Interviewer: What is the target, and where does the binder sit?

Designer: It is a DUF2634 domain-containing protein from Eubacteriales. The site spans a helix face and a neighboring strand, and the binder is a nanobody. Every structure and effect on binding here is a prediction, presumably a sensible guess, and none is measured.

Interviewer: The target sequence is: MQDIKFDFNNSIIIKNNDVIKIEDNEQILQNIKIEMLTNEGDVFYDLEFGYSLYDFLHREINEMLIHEIRHRIITKLSRRPYVDSSSINIQSKQKTDKLIFNVRFYINEYFSEITLLLDRVKVEVI

The starting nanobody is: QVQLQESGGGLVQAGGSLRLSCAVSGSTFSISDMGWYRQAPGKQREFVASILRSGGALYRDSVKGRFTISRDNAKNTVYLQMNSLKPEDTAVYYCNAFFYTGGEWSSSKVYWGQGTQVTVSS

In silico complex, binder last:
């Protein structure tokens, strides 16, 4: 049975739970992106929060570095119980002095895709 | 199609050793890296070790010096030698594998095995 609800706090019309679920998934995705830009130890109430990707910026780009970053991403995503670990797909490529990772996974049943760019000076998350 | 099969788990006393194996079948693509993760009841899955085709290996700090990862590329098999086992090593151990898919992008979908139980009693 699907009910129609009006919820002006969320600025949505709720015909069923799917709308509320979709907004929750978007908040989860934003939290993941924030974590990718965060160093472990910087969040005092959660010292394991953060991917510490800035640790990699001064490293020589080679297969070992790509390997390390890939497993860091899997490790951090897999800590989240609502992320389907079996759905994680990570593609990478190197362009001159940049590494580009395309990260695909499901949050519950919501498909998510993040592009991660690393160069010598910065981390970008799209 | 692609199947990862772990073996070698079991019950062992603290201080003992176990050797895990994981064989990969059903793929025509070359394997990029292989690894092991573990998950204890009520905890999140955590990285243990991984190894590149070329032999470069990564370890979780808490197992470094006690665990050794190796692979047999001809058999598409990865091994985890676990020495000096502690009760906190108790978990289901999952192997994983990445495949080269060709093209400009190098990567693959992560494939996981079904897991093998390791129990370390005090």
């Amino acid at each position: 049975m699907q009910d129609i609800k009006f919820d002006f706090n969320n600025s949505i019309i709720i015909k069923n739970n799917d709308v509320i679920k979709i907004e929750d998934n978007e908040q989860i995705l934003q939290n993941i992106k924030i974590e990718m830009l965060t160093n472990e130890g910087d969040v005092f109430y959660d010292l394991e929060f953060g991917y510490s990707l800035y640790d990699f910026l001064h490293r020589e780009i080679n297969e070992m570095l790509i390997h390390e970053i890939r497993h860091r991403i899997i490790t951090k995503l897999s800590r989240r119980p609502y992320v389907d670990s079996s759905s994680i797909n990570i593609q990478s490529k190197q362009k001159t002095d940049k590494l580009i990772f395309n990260v695909r996974f499901y949050i519950n049943e919501y498909f998510s895709e993040i592009t991660l760019l690393l160069d010598r000076v910065k981390v970008e998350v799209i | 199609q692609v199947q990862l099969q772990e073996s070698g788990g079991g019950l062992v006393q603290a201080g003992g050793s176990l050797r895990l194996s994981c064989a990969v079948s059903g793929s025509t693509f070359s394997i990029s890296d292989m690894g092991w993760y573990r998950q204890a009841p009520g905890k999140q899955r955590e990285f243990v070790a991984s190894i590149l085709r070329s032999g470069g290996a990564l370890y979780r700090d808490s197992v470094k010096g006690r665990f050794t990862i190796s692979r047999d590329n001809a058999k598409n098999t990865v091994y985890l030698q676990m020495n000096s086992l502690k009760p906190e090593d108790t978990a289901v151990y999952y192997c994983n594998a990445f495949f080269y898919t060709g093209g400009e992008w190098s990567s693959s979908k992560v494939y996981w095995g079904q897991g093998t139980q390791v129990t370390v009693s005090s």

How do they meet?

Designer: Numbering runs sequentially along each chain, without an antibody scheme. The nanobody's CDR1 and CDR2 loops and framework cover the target helix around H67, R70, H71 and I74. CDR3 reaches from that helix along target I88 to K93. Each round changes the parent, meaning the best nanobody so far.

Interviewer: The first round is L58R+V110I. Binder L58 lies against target M64, H67 and E68, and V110 against target I74 and I88. What happens?

Designer: Predicted binding is greatly reduced. R58 forms a salt bridge with target E68 but sits near the like-charged target R59, while I110 loses the backbone hydrogen bond to I88. Either swap could be responsible.

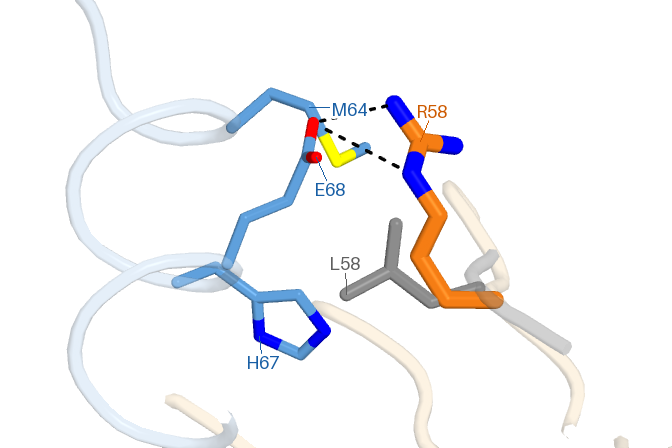
L58R beside target M64, H67 and E68, with the old side chain gray, the new one orange and target residues blue. In every panel, a dashed line is a polar contact in that particular model; the description keeps to bonds found in a majority of the models.

Interviewer: And S50D+L58P? S50 hydrogen-bonds to target H67 and touches H71, on the helix that binder L58 also covers.

Designer: The calculation strongly disfavors it, and no reliable pose emerges. Proline may distort CDR2, or aspartate may fit poorly against the histidines.

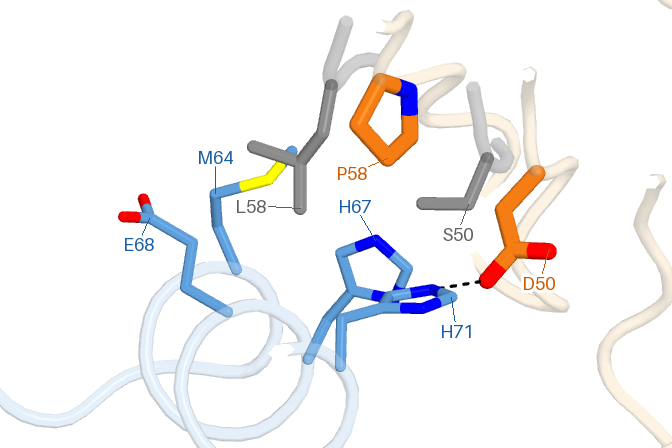
S50D+L58P with target M64, H67, E68 and H71.

Interviewer: What about L52N+L58R+S108L? The leucines cover the target helix between E63 and E68, and S108 grazes target N89 and I90.

Designer: It is predicted to weaken binding severely. The nanobody's placement becomes uncertain, plausibly because both leucines give way to polar residues around target M64.

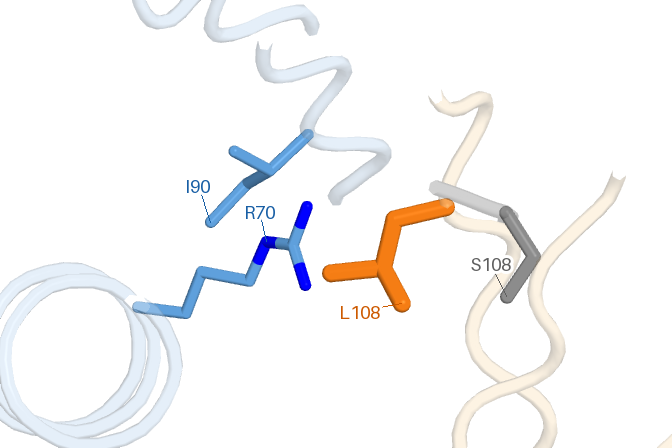
S108L near target R70 and I90.

Interviewer: Next is S106I+S107D. S106 hydrogen-bonds to target S92, and S107 rests on target Q91.

Designer: Predicted binding is improved, and this becomes the parent. I106 has no persistent contact here and D107 only brushes target I90 and Q91, so the contacts don't explain the gain.

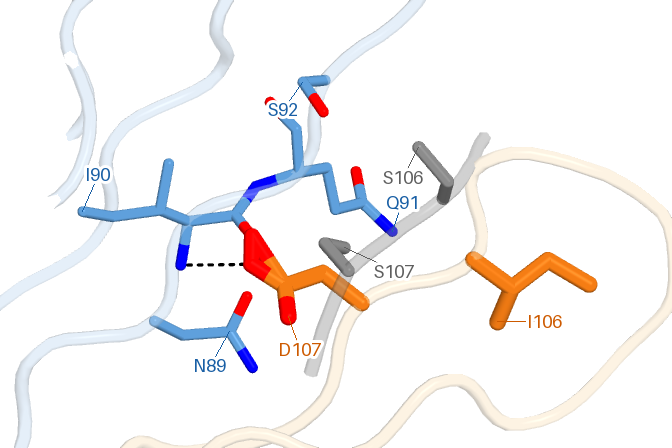
S106I+S107D along target N89, I90, Q91 and S92.

Interviewer: How does D33A+L52N+D107N fare? D33 pairs with target R70, L52 covers target E63, M64 and H67, and D107 skims the strand.

Designer: It is heavily disfavored by the calculation, with no dependable pose. Alanine cannot make the salt bridge and asparagine offers less nonpolar surface, so both may contribute.

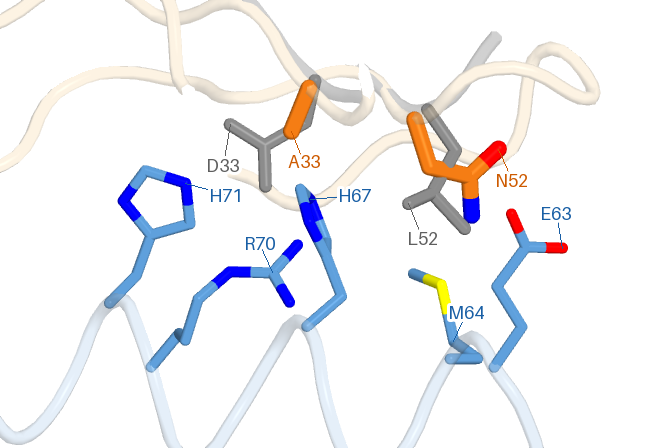
D33A+L52N laid onto the parent's pose, with target E63, M64, H67, R70 and H71.

Interviewer: And S50G+I51S+F98P? S50 meets target H67 and H71, I51 grazes target H67, and F98 leans on target R70 and I74.

Designer: Predicted binding falls sharply, and the new contacts cannot be placed. These swaps may loosen the strands supporting CDR2 and CDR3.

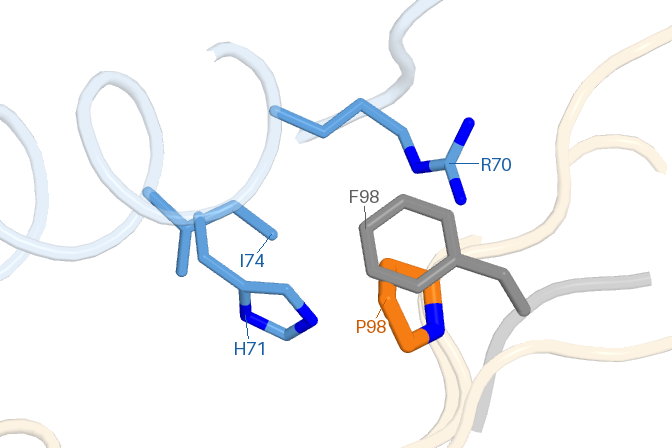
F98P laid onto the parent's pose, near target R70, H71 and I74.

Interviewer: What of A57V+F98Y? A57 lightly touches target M64, and F98 still rests on target R70 and I74.

Designer: Predicted binding is much reduced. V57 still only brushes M64. Y98 keeps R70 but loses I74, and binder V110 stops packing against target I88, although binder S54 gains a hydrogen bond to target E63. The added hydroxyl may suit this nonpolar patch poorly.

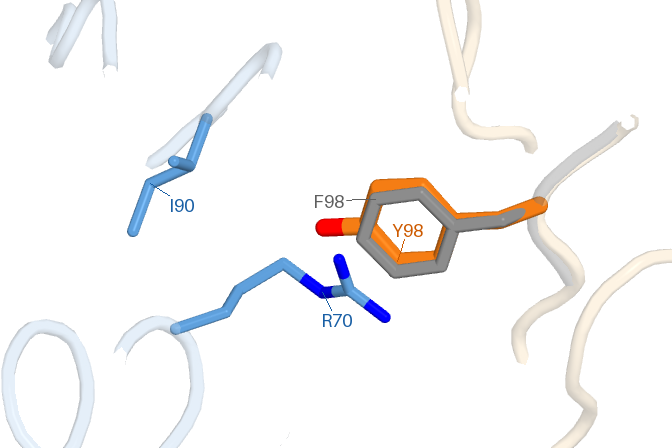
F98Y near target R70 and I90, with the parent laid onto the new pose.

Interviewer: Then F98L+Y100E+S108Q. F98 has those same contacts, binder Y100 has no steady partner in this parent, and S108 skims target N89 and I90.

Designer: The calculation favors it, and all three swaps carry forward. L98 keeps target R70 and I74, while E100 stays unengaged. Q108 hydrogen-bonds to R70 and, through its backbone, to N89 and I90. Binder S50 and S54 also gain hydrogen bonds to target H71 and E63, respectively. Glutamine bridging helix and strand is a plausible cause, but it isn't isolated.

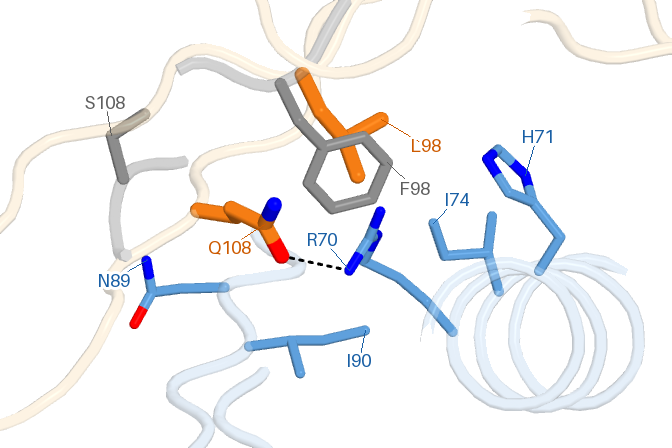
F98L+S108Q with target R70, H71, I74, N89 and I90.

Interviewer: How about L98T+I106L+K109Y? L98 touches target R70 and I74, I106 now shares a backbone hydrogen bond with target S92, and K109 grazes target S86, I88 and N89.

Designer: This is predicted to weaken binding greatly. L106 keeps its backbone bond and Y109 brushes N89, but T98 disengages and binder V110 loses target I88. Threonine is probably too short and polar to replace leucine here.

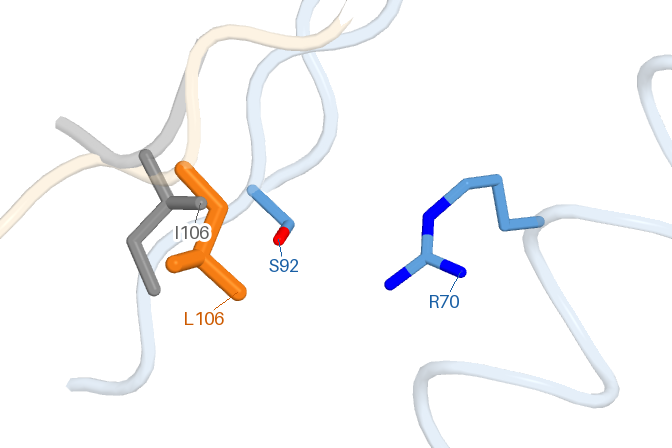
I106L with target R70 and S92.

Interviewer: Next is I31V+F99L+G102R. None of these binder residues touches the target consistently.

Designer: It is predicted to strengthen binding and becomes the parent. The new residues make no steady contact either, though binder D107 gains a hydrogen bond to target Q91. An indirect effect on loop shape is possible, but the contacts leave the cause open.

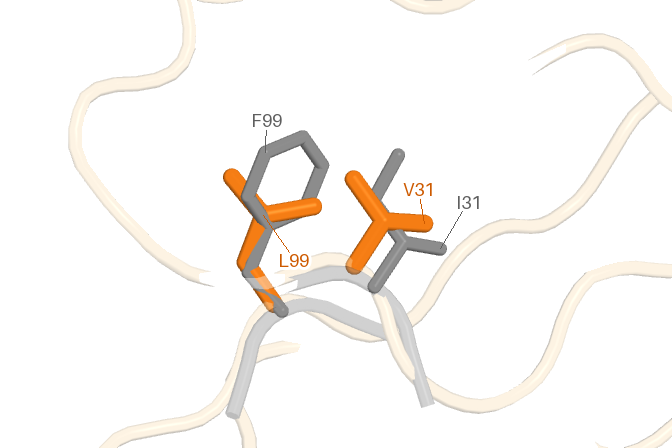
I31V+F99L, with no target residue near enough to draw.

Interviewer: And D33Q+K109T? D33 salt-bridges target R70 and hydrogen-bonds to target H71, while K109 only skims the target.

Designer: Predicted binding is reduced. Q33 touches target H67 and hydrogen-bonds to R70, and T109 bonds to target N89. Binder Y37 and Q44 lose hydrogen bonds to target H71 and the R79 backbone. A neutral amide probably cannot replace the charge pair.

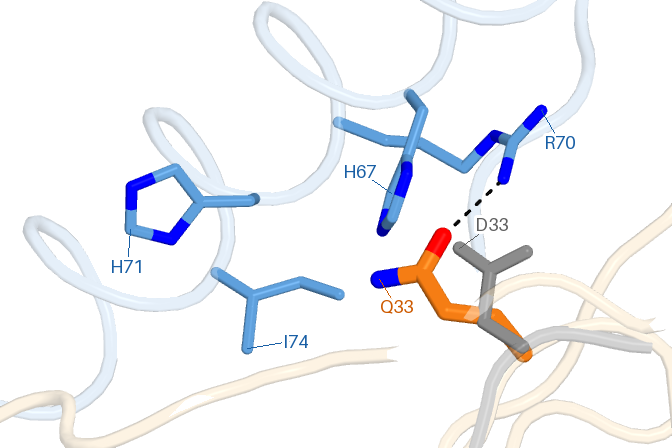
D33Q among target H67, R70, H71 and I74.

Interviewer: What about S50R+D107W? S50 hydrogen-bonds to target H67 and H71, and D107 to target N89 and Q91.

Designer: The pair is strongly disfavored by the calculation, leaving no trustworthy pose. Both swaps add bulk, and arginine may be especially hard to fit against the histidines.

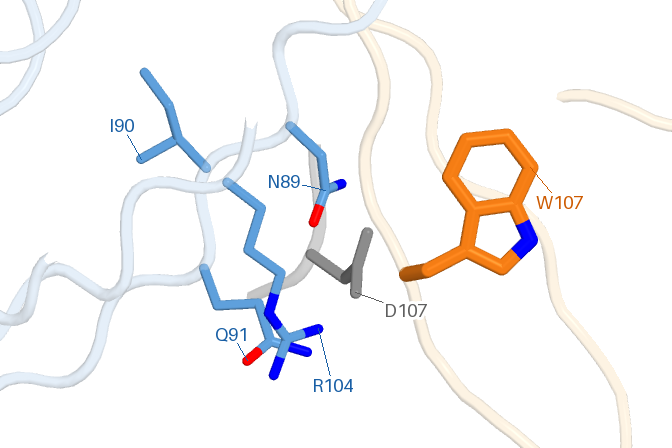
D107W laid onto the parent's pose, with target N89, I90, Q91 and R104.

Interviewer: Now L98F+V110L. Both residues touch target I74, with L98 also on target R70 and V110 on target I88.

Designer: Predicted binding drops steeply. Those contacts survive, but binder Q44 and S50 lose hydrogen bonds to the target's R79 backbone and H71. Two larger side chains around I74 may shift the nanobody. Earlier parents carry F98, so phenylalanine itself can fit.

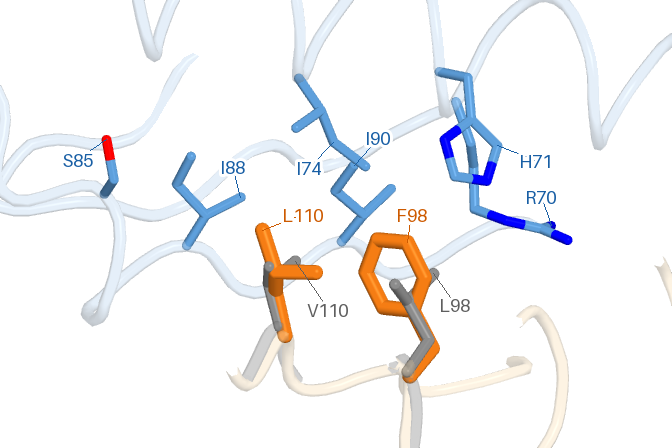
L98F+V110L with target R70, I74, I88 and their neighbors.

Interviewer: And D33Q+G56S+W105Q? D33 pairs with target R70, G56 grazes target M64 and H67, and W105 spreads over target Q91, S92, K93, I100 and N102.

Designer: The calculation disfavors it by a wide margin. Q33 again lacks the salt bridge, S56 remains peripheral, and Q105 holds no steady contact. Binder E104 also loses its salt bridge to target K93. The drop exceeds that of the earlier D33Q round, suggesting that tryptophan's broad ring matters.

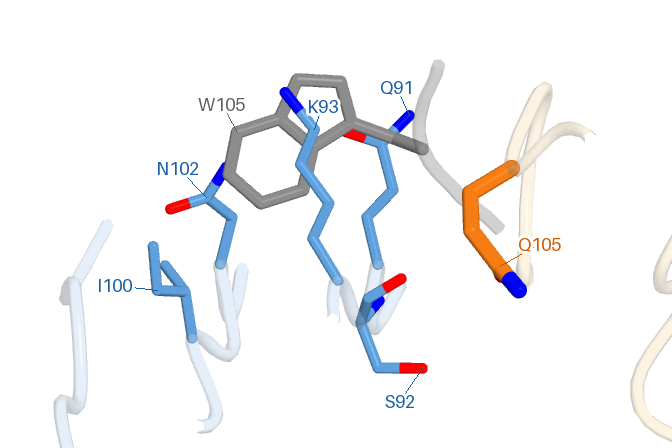
W105Q over target Q91, S92, K93, I100 and N102.

Interviewer: How does L52E+G56P+V110F do? L52 covers target E63, M64 and H67, G56 skims that helix, and V110 sits against target I74 and I88.

Designer: Predicted binding is far lower, and the pose is unresolved. Glutamate could repel E63, proline could strain CDR2, and phenylalanine could crowd I74.

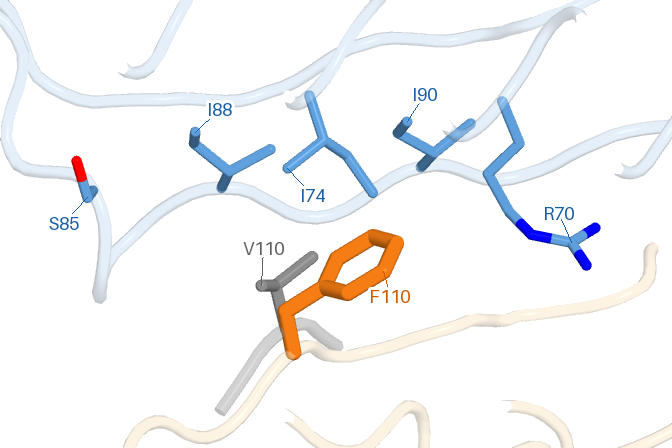
V110F near target R70, I74, S85, I88 and I90.

Interviewer: What of D33E+L52A? D33 engages target R70 and H71, and L52 has the same helix contacts.

Designer: It is predicted to weaken binding substantially. E33 keeps the salt bridge but trades H71 for target H67, A52 reaches only H67, and binder S50 loses H71. Keeping the charge is apparently not enough, as the acid's length or leucine's coverage may matter too.

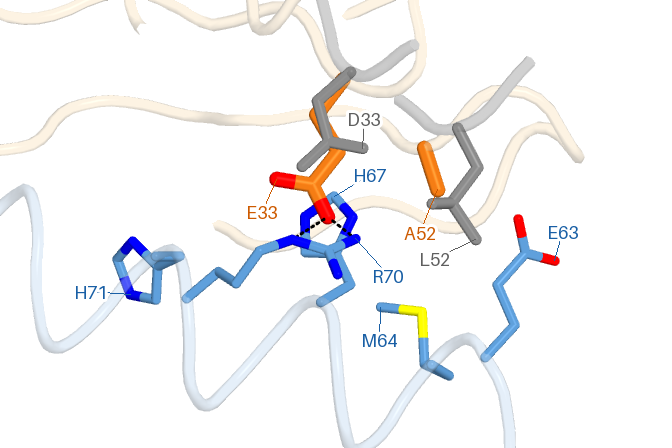
D33E+L52A with target E63, M64, H67, R70 and H71.

Interviewer: Then I106S+D107S, restoring the starting serines. I106 bonds through its backbone to target S92, and D107 hydrogen-bonds to target N89 and Q91.

Designer: Predicted binding is essentially unchanged, so the parent stays. S106 keeps the backbone bond and S107 still bonds to N89. Despite the earlier gain, these side chains seem to matter little in this parent.

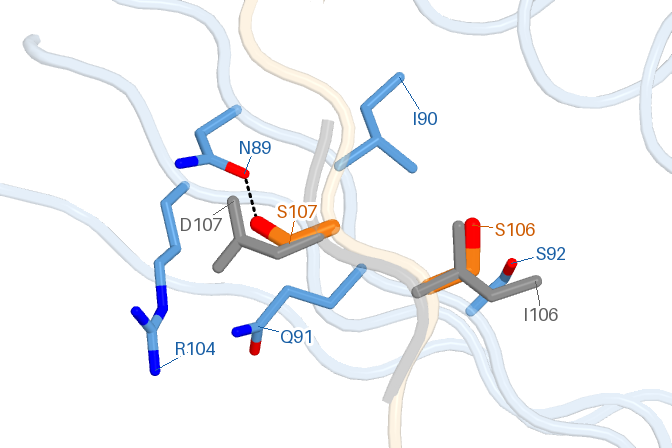
I106S+D107S beside target N89 to S92 and R104.

Interviewer: And L98P+D107K+V110Y? L98 and V110 flank target I74, and D107 bonds to target N89 and Q91.

Designer: The calculation strongly disfavors it. P98 disengages, and K107 touches Q91 without the hydrogen bonds. Y110 reaches target R70 but gives up target I88, backbone bond included. CDR3 probably loses its fit between helix and strand.

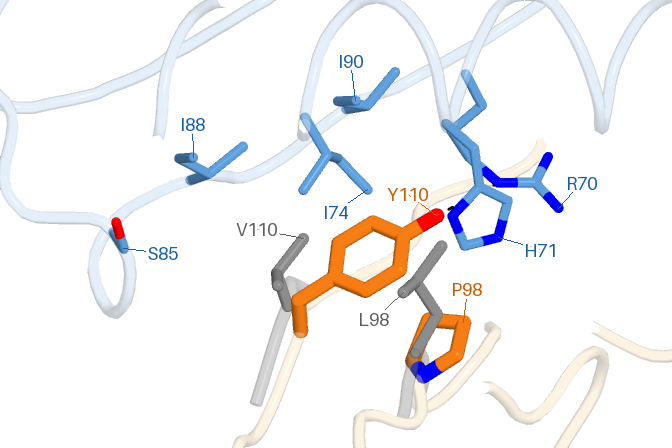
L98P+V110Y with target R70, I74, I88 and their neighbors.

Interviewer: Which design comes out best overall?

Designer: The one carrying I31V+F98L+F99L+Y100E+G102R+S106I+D107's swap from serine, plus S108Q. Its predicted binding is far better than the start's, and its interface is modelled with confidence.

Its sequence is: QVQLQESGGGLVQAGGSLRLSCAVSGSTFSVSDMGWYRQAPGKQREFVASILRSGGALYRDSVKGRFTISRDNAKNTVYLQMNSLKPEDTAVYYCNALLETRGEWIDQKVYWGQGTQVTVSS

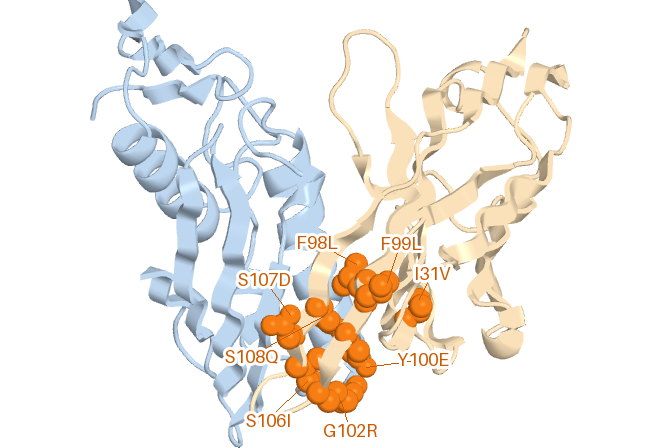
The final complex, with the target pale blue, the binder pale orange and the changed side chains as orange spheres.

Interviewer: So what does this target want from a binder?

Designer: On the helix, the predictions favor a short acid at binder position 33 for target R70, a small hydrogen-bonding residue at 50 for target H67 and H71, and leucines at 52 and 58. The nanobody's framework residues Y37, Q44, F47 and W112 extend the interface, though no round varies them.

Around target I74, the predictions favor moderately sized nonpolar side chains, with leucine at binder position 98 and valine at 110. Along the strand, they favor backbone pairing, a broad aromatic at 105 and a glutamine at 108 that reaches back to target R70. Binder positions 106 and 107 also accept serine.

They disfavor designs that put proline into these contact segments, neutralize D33, shrink or make polar L52, or add bulk at 50 or 110. Since every round combines swaps, each single-position preference remains an inference.